The starting design is a nanobody set against protein GlcG from Escherichia coli.

Target sequence: MKTKVILSQQMASAIIAAGQEEAQKNNWSVSIAVADDGGHLLALSRMDDCAPIAAYISQEKARTAALGRRETKGYEEMVNNGRTAFVTAPLLTSLEGGVPVVVDGQIIGAVGVSGLTGAQDAQVAKAAAAVLAK

Starting binder: EVQLVESGGGLVQPGGSLRLSCAASGFTFSDYVMGWFRQAPGQEREFVAWILGFTGVTYYSDSAKGRFTISRDNAKNTVYLQMNSLKPEDTGVYFCAKLDPGSSSSSGWSSWGQGTQVTVSS

Predicted structure:
Amino acid sequence: MKTKVILSQQMASAIIAAGQEEAQKNNWSVSIAVADDGGHLLALSRMDDCAPIAAYISQEKARTAALGRRETKGYEEMVNNGRTAFVTAPLLTSLEGGVPVVVDGQIIGAVGVSGLTGAQDAQVAKAAAAVLAK
Amino acid sequence: EVQLVESGGGLVQPGGSLRLSCAASGFTFSDYVMGWFRQAPGQEREFVAWILGFTGVTYYSDSAKGRFTISRDNAKNTVYLQMNSLKPEDTGVYFCAKLDPGSSSSSGWSSWGQGTQVTVSS
């Protein structure tokens, strides 16, 4: 029998708070989504002045990072470098801003951020994901 | 350059209280998440609490929640841990730490103090 760490709702809330702090430091408005390791949504927060579409996109980025076990930047790069057939892959949104949450070398969930440029979204996601590091 | 200096440890009876302090220098203190960790003899270092630099939101381990309070004074570049209702299981060296966000695949707690000993025994 294998065991795994379960990303709790309390942990997901802490991740969101950390991402919001990074956004607020930079005077940015974002949507932050946290998913478990199966890509299922645990928590979502869209800040005031962040466009409503970002709530949906952040969820897709979180799911993509969780299921893909990697930053979504890699998928965006594949498509931009000519592997356009990849956009037909199910359950994947090839947009930078999704970052796995890693504890003890295991991916236990992911953070998805939307509302800014891809790089800024990823910056917020990385700050959020880092707070559960051991 | 980055320096974290813990103080306030000591010997205390079960049920007692201690307040730990961590004086920070060498970085813009208010920009960073600060945390407390502890290490009992023969055990791995474990998370106790962290506090966000800008918003001040806090997060606690299950063992600390309800008994410990992390706080910070950004004007004094100091983070605190108020420990109440202490138990022998809280015995260990307490470390202050500074979080640097990194890649999603690595730990971001990059700077550590030397630690202060807390001993809870009758």

All structures and binding effects here come from computation, not measurement. Numbering runs sequentially along each chain, with no antibody scheme.

The binder straddles two stretches of the target. CDR2 lies along the helix bearing target Q10 to K25, where binder G53, F54 and T55 direct backbone hydrogen bonds to target E21. CDR3 covers the end of the target's last helix and its tail, A127 to K134. Binder W50 spans the two, touching target A14 and V131.

## Step 1: S107→Y

The binder is changed by S107→Y in CDR3. What follows for predicted binding is no net effect. The serine hydrogen-bonds to the backbone of target K134, whereas the tyrosine only grazes target A130. Binder Y59 picks up target M11. The serine's bond appears dispensable, and the starting design remains the running best.

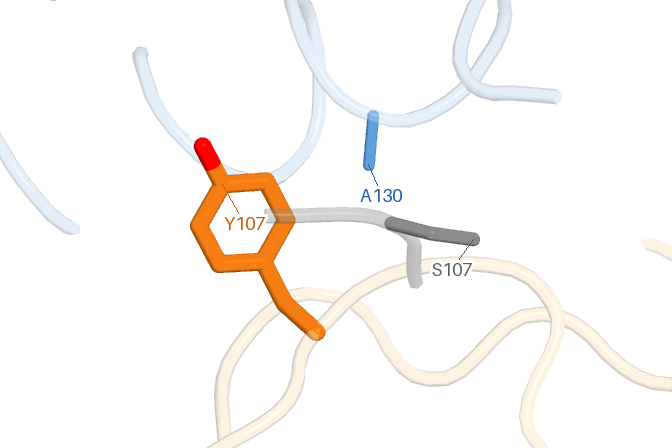
S107→Y near target A130, with the old binder laid onto the new pose, the old side chain gray, the new one orange and the target blue. The close-ups each come from a single predicted structure, whose polar contacts are dashed; the description keeps to bonds found in a majority of the models.

## Step 2: F54→S

Taken alone, the F54→S variant is predicted to bind far less tightly than the running best. The CDR2 phenylalanine rests against target E21, Q24 and K25; with serine, the binder cannot be placed reliably. This particular design may depend on the ring covering those long side chains. The swap is dropped.

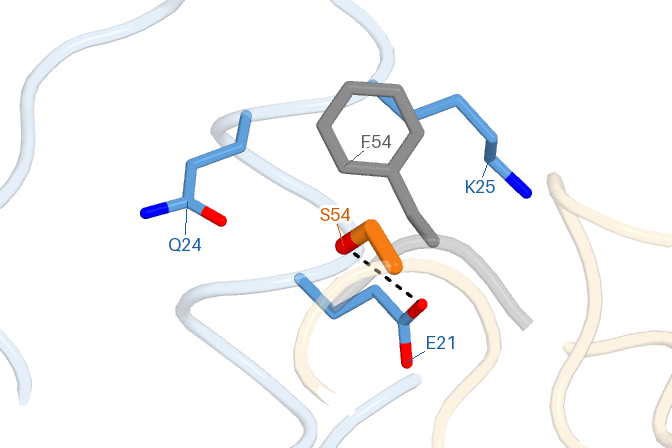
F54→S with target E21, Q24 and K25.

## Step 3: G53→R and V57→I

Entry for G53→R and V57→I, both in CDR2; relative to the running best, predicted binding deteriorates sharply. Beforehand, the glycine backbone bonds to target E21 and the valine touches target A17. Both swaps add bulk, but no dependable pose emerges, and neither can be singled out. The pair is discarded.

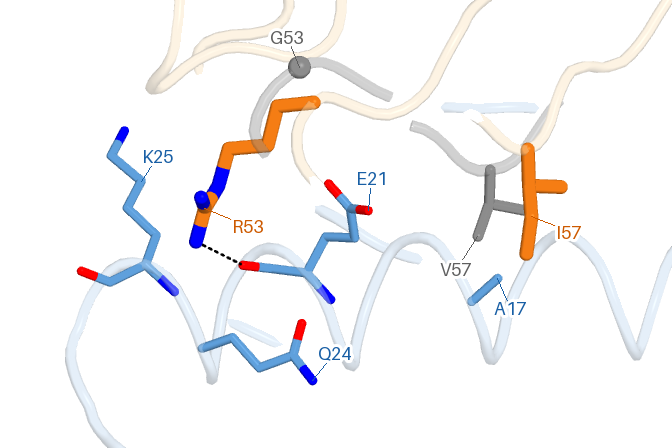
G53→R and V57→I with target A17, E21, Q24 and K25.

## Step 4: L99→N and G108→A

The binder is changed by L99→N and G108→A in CDR3. What follows for predicted binding is enhancement. Leucine lies against target A130 and V131; asparagine keeps the A130 contact and hydrogen-bonds to its backbone. Position 108 goes from brushing target A133 to resting on A130. Binder V33 gains target V131, while binder Y59 loses target L132.

An amide plausibly suits a helix end, where backbone groups lack partners, though this step cannot divide the credit. Both swaps enter the running best.

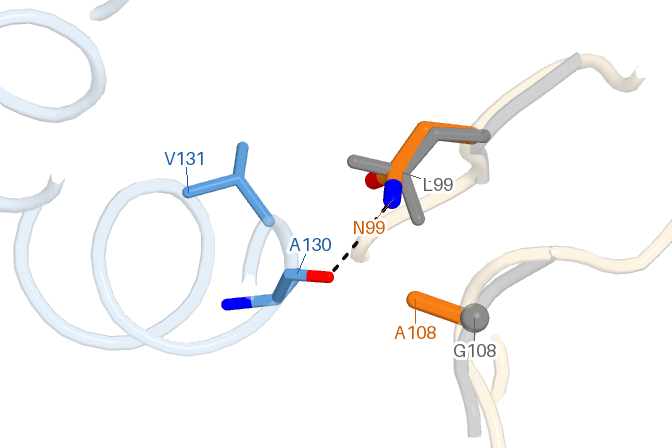
L99→N and G108→A with target A130 and V131.

## Step 5: A108→G

Taken alone, the A108→G variant may well bind as tightly as the running best, by prediction. The alanine's contact with target A130 gives way to a hydrogen bond between their backbones, perhaps an even trade. Binder S106 gains target V102, and binder V57 loses target A17. With N99 present the methyl seems optional, but A108 stays.

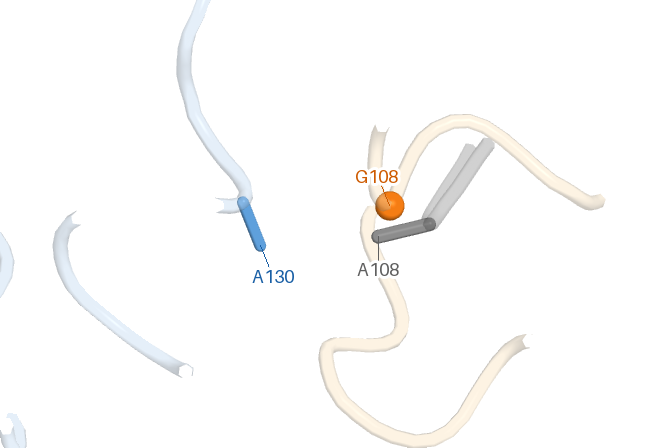
A108→G beside target A130.

## Step 6: F54→E

Entry for F54→E; relative to the running best, modelled binding deteriorates greatly. The ring that covers target E21, Q24 and K25 is gone, and the complex has no trustworthy arrangement. Repulsion between the new carboxylate and target E21 is a possible cause. F54 is retained.

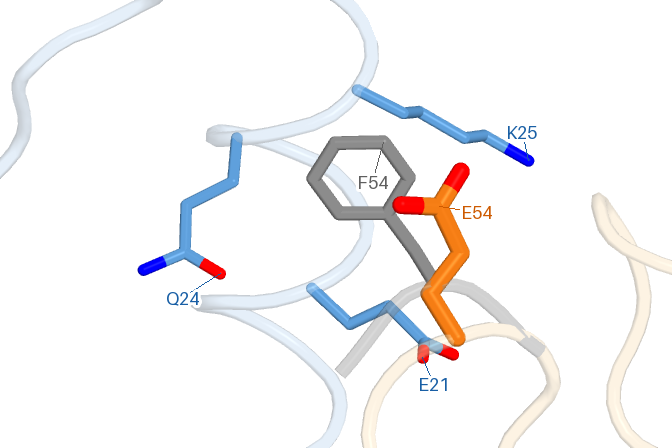
F54→E with target E21, Q24 and K25.

## Step 7: N99→R

The binder is changed by N99→R. What follows for predicted binding is severe impairment. Arginine still bonds to the backbone of target A130 but leans on V131 instead. Binder V33, L52 and P101 lose target V131, A18 and A127 respectively, although binder Y59 regains target L132. The long, charged side chain probably crowds a largely nonpolar patch. N99 stays.

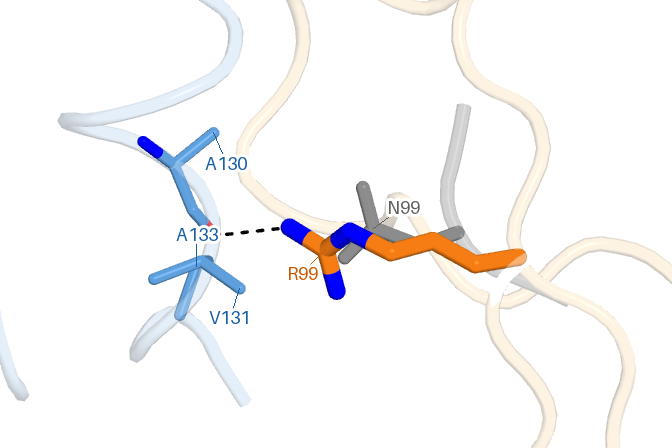
N99→R with target A130, V131 and A133.

## Step 8: F54→S

Made now alongside N99 and A108, the F54→S variant is expected to bind about as tightly as the running best. Serine gives up the ring's packing but keeps the backbone bond to target E21 and adds one from its hydroxyl. Binder F47 and W109 gain bonds to the backbone of target K134 and L132, respectively.

The same swap was very costly in step 2, so the altered CDR3 may make the ring less necessary. The running best keeps F54.

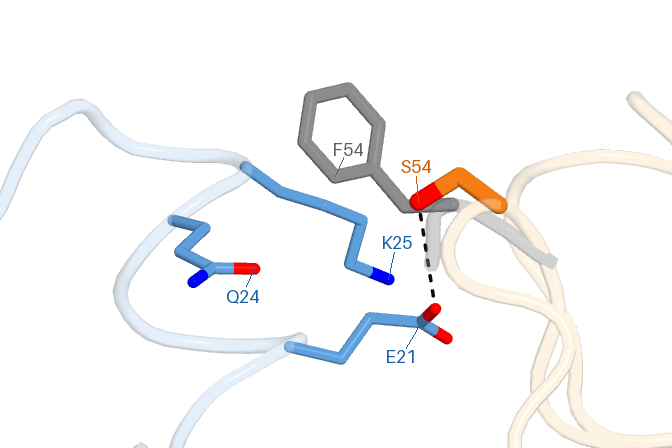
F54→S beside target E21, Q24 and K25.

## Step 9: N99→L

Entry for N99→L; relative to the running best, predicted binding persists essentially unchanged. Leucine trades the bond to target A130 for nonpolar contact with A130 and V131, and several starting contacts with the target's tail return. Read with step 5, this suggests that either swap from step 4 does about as well as the pair. N99 remains.

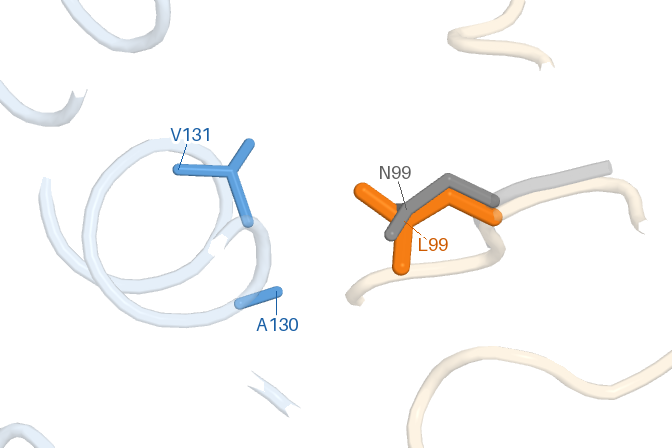
N99→L with target A130 and V131.

## Step 10: W50→Y and T55→R

The binder is changed by W50→Y and T55→R in CDR2. Heavy impairment of predicted binding follows. The tryptophan bridges target A14 and V131 and bonds to the V131 backbone, while the threonine grips target E21 through backbone and hydroxyl. With both disturbed, the binder's placement becomes uncertain, and either swap could be responsible. Neither is kept.

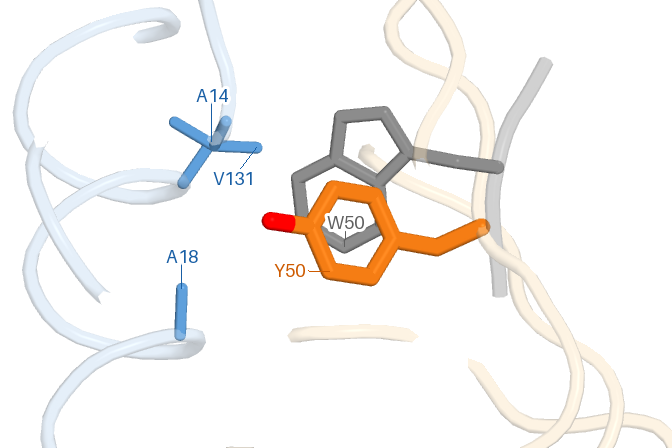
W50→Y with target A14, A18 and V131.

## Step 11: F54→R and N99→M

The variant carrying F54→R and N99→M may well bind less tightly than the running best, as modelled. Arginine holds target E21 and K25 but loses Q24. Methionine touches target A130 and V131 without the asparagine's hydrogen bond. Either loss could matter, and added contacts with the target's tail apparently do not compensate. Both swaps are dropped.

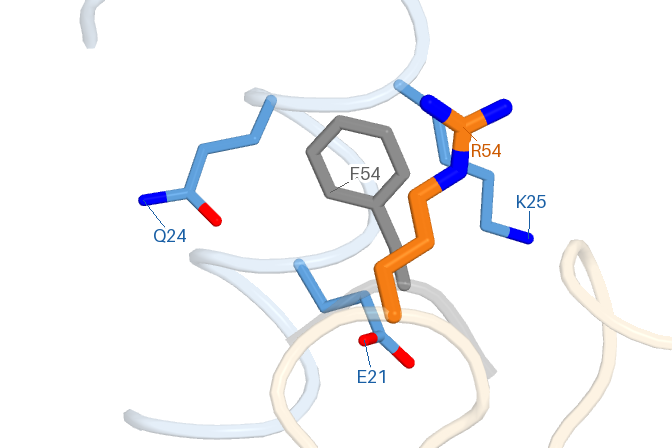
F54→R with target E21, Q24 and K25.

## Step 12: S105→T

Entry for S105→T in CDR3; relative to the running best, predicted binding improves. Neither residue touches the target consistently, so direct contacts do not explain this. Elsewhere, binder framework residue F47 gains packing and a backbone bond with target K134, binder W109 bonds to the backbone of target L132, and binder V57 slips off target A17. The branched threonine may act by shaping the loop. T105 joins the running best.

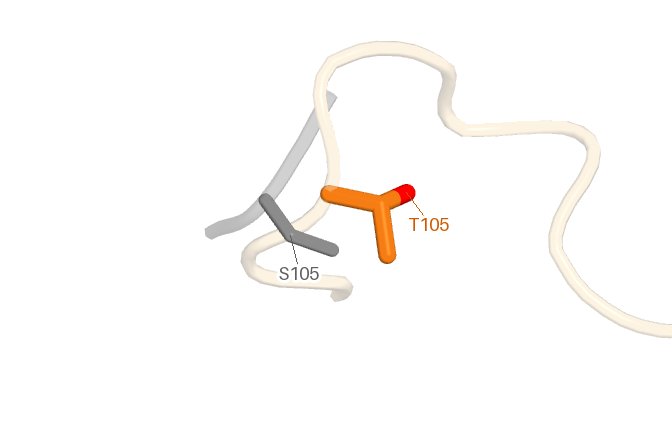
S105→T, with no target residue near enough to draw.

## Step 13: G53→R

The binder is changed by G53→R. What follows for computed binding is enhancement. Arginine preserves the backbone bond to target E21, lies against that residue and forms salt bridges with target E21 and E22. This pairing seems to outweigh the like charge of nearby target K25, with which binder D31 now makes a salt bridge in place of a backbone bond.

R53 is carried forward. The loss in step 3 may therefore reflect V57→I, the combination or the earlier background.

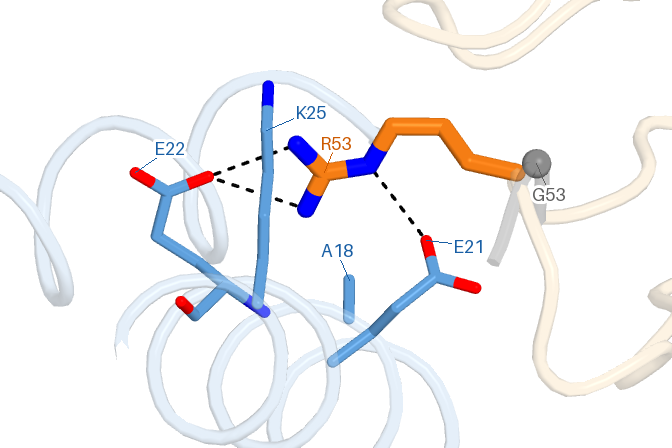
G53→R with target A18, E21, E22 and K25.

## Step 14: F54→Y and V57→L

Taken together, F54→Y and V57→L are predicted to give looser binding than the running best. Tyrosine keeps target E21 and K25 but loses Q24. Leucine settles on target A17, which valine only skims, and binder T55 stops packing against target E21. The larger side chains may nudge CDR2 out of position, though their effects are not separated. Neither is adopted.

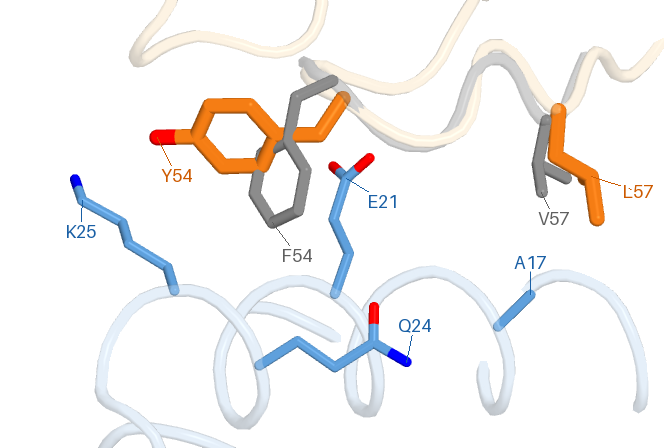
F54→Y and V57→L with target A17, E21, Q24 and K25.

## Step 15: R53→N

Entry for R53→N; relative to the running best, predicted binding deteriorates steeply. No credible pose remains, and a neutral amide cannot replace the salt bridges to target E21 and E22. Yet glycine held a pose without them, so lost charge is probably only part of the reason; asparagine may also fit this turn poorly. R53 stays.

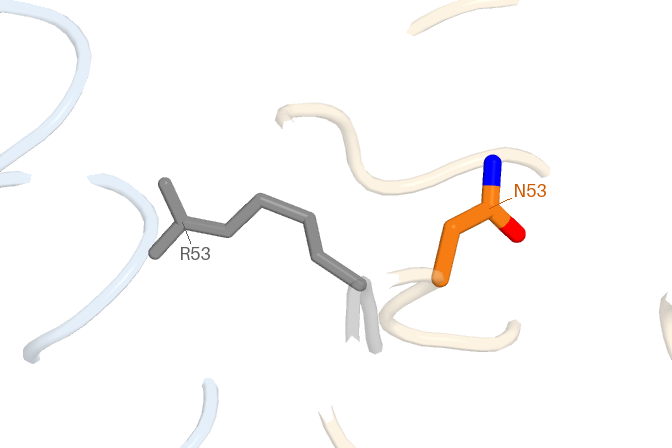
R53→N, with the old binder laid onto the new pose and no target residue close enough to draw.

## Step 16: D31→E and V57→F

The binder is changed by D31→E in CDR1 and V57→F in CDR2. No net effect on predicted binding follows. Glutamate scarcely reaches target K25, so the salt bridge goes, while phenylalanine turns a marginal contact with target A17 into packing across A14 and A17. Loss and gain may cancel, or both may be small. The running best is unchanged.

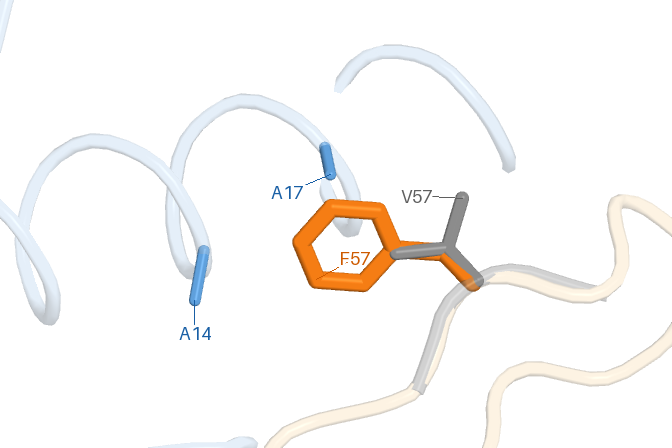
V57→F with target A14 and A17.

## Step 17: N99→L

Made now alongside R53 and T105, the N99→L variant is expected to bind less tightly than the running best. Leucine again touches target A130 and V131 without the hydrogen bond. Binder V33, F47 and Y59 lose target V131, A133 and Q10 respectively, while binder W109 gains target A133. The swap was neutral in step 9, so the asparagine's value seems to depend on its surroundings. N99 is kept.

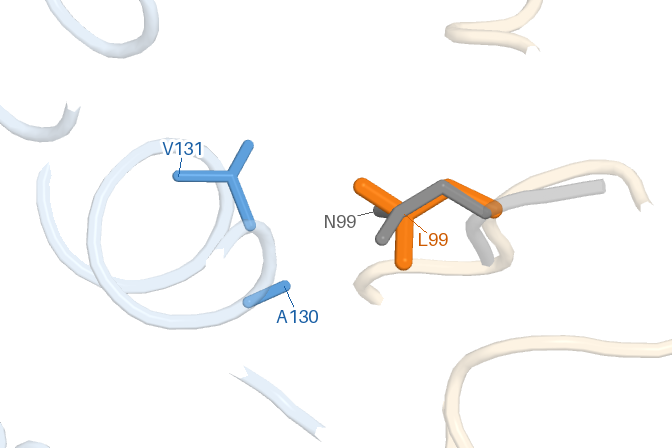
N99→L beside target A130 and V131.

## Step 18: W50→F

Entry for W50→F; relative to the running best, modelled binding stays about level. Phenylalanine still spans target A14 and V131 but cannot bond to the V131 backbone. Aromatic packing may be this position's main job, although new bonds from binder S107 and A108 to the backbone of target A133 could mask a loss. W50 remains.

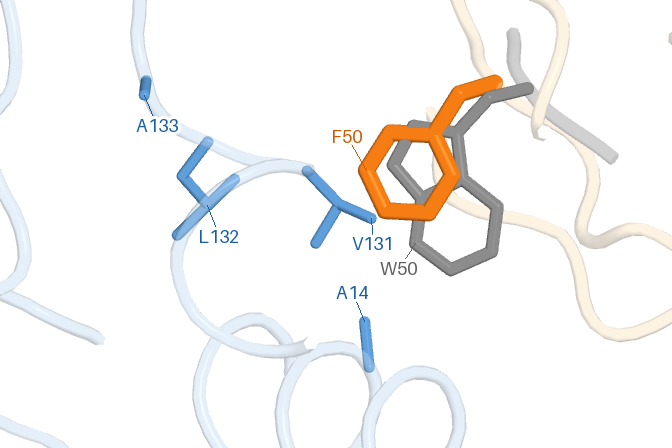
W50→F with target A14, V131, L132 and A133.

## The overall best

The design from step 13 is the overall best, carrying G53→R, L99→N, S105→T and G108→A. It is predicted to bind far better than the start, and its interface is modelled with confidence.

Final binder: EVQLVESGGGLVQPGGSLRLSCAASGFTFSDYVMGWFRQAPGQEREFVAWILRFTGVTYYSDSAKGRFTISRDNAKNTVYLQMNSLKPEDTGVYFCAKNDPGSSTSSAWSSWGQGTQVTVSS

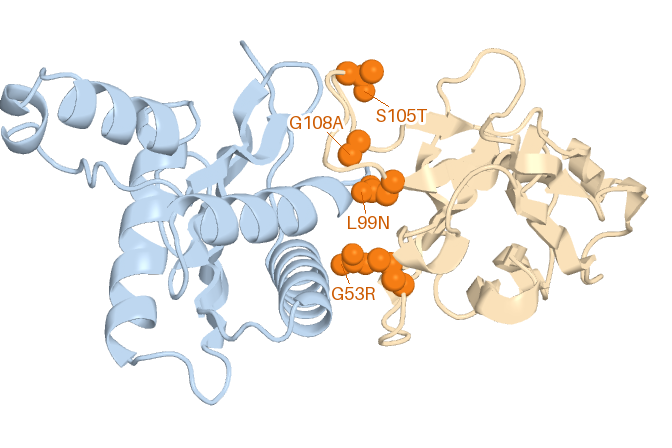
The whole final complex, with the target pale blue, the binder pale orange and side chains that differ from the start as orange spheres.

## What this target wants

On the target's first helix, the predictions favor a CDR2 whose backbone at 53 to 55 holds target E21, with arginine at 53 pairing with target E21 and E22. Phenylalanine is the safest choice at binder 54, where serine is tolerated in only one of two backgrounds. Binder L52 covers target A17 and A18, and either tryptophan or phenylalanine at binder 50 bridges target A14 and V131.

At the target's C-terminal end, they favor asparagine at binder 99, bonding to the backbone of target A130, with alanine or glycine at binder 108. Threonine at binder 105 appears to help indirectly.

The predictions argue against binder glutamate at 54, asparagine at 53 and arginine at 99. They also disfavor G53→R with V57→I, W50→Y with T55→R, F54→R with N99→M, and F54→Y with V57→L, though only as pairs. Since one swap can fare differently as the binder changes, each preference is best rechecked in the design that will carry it.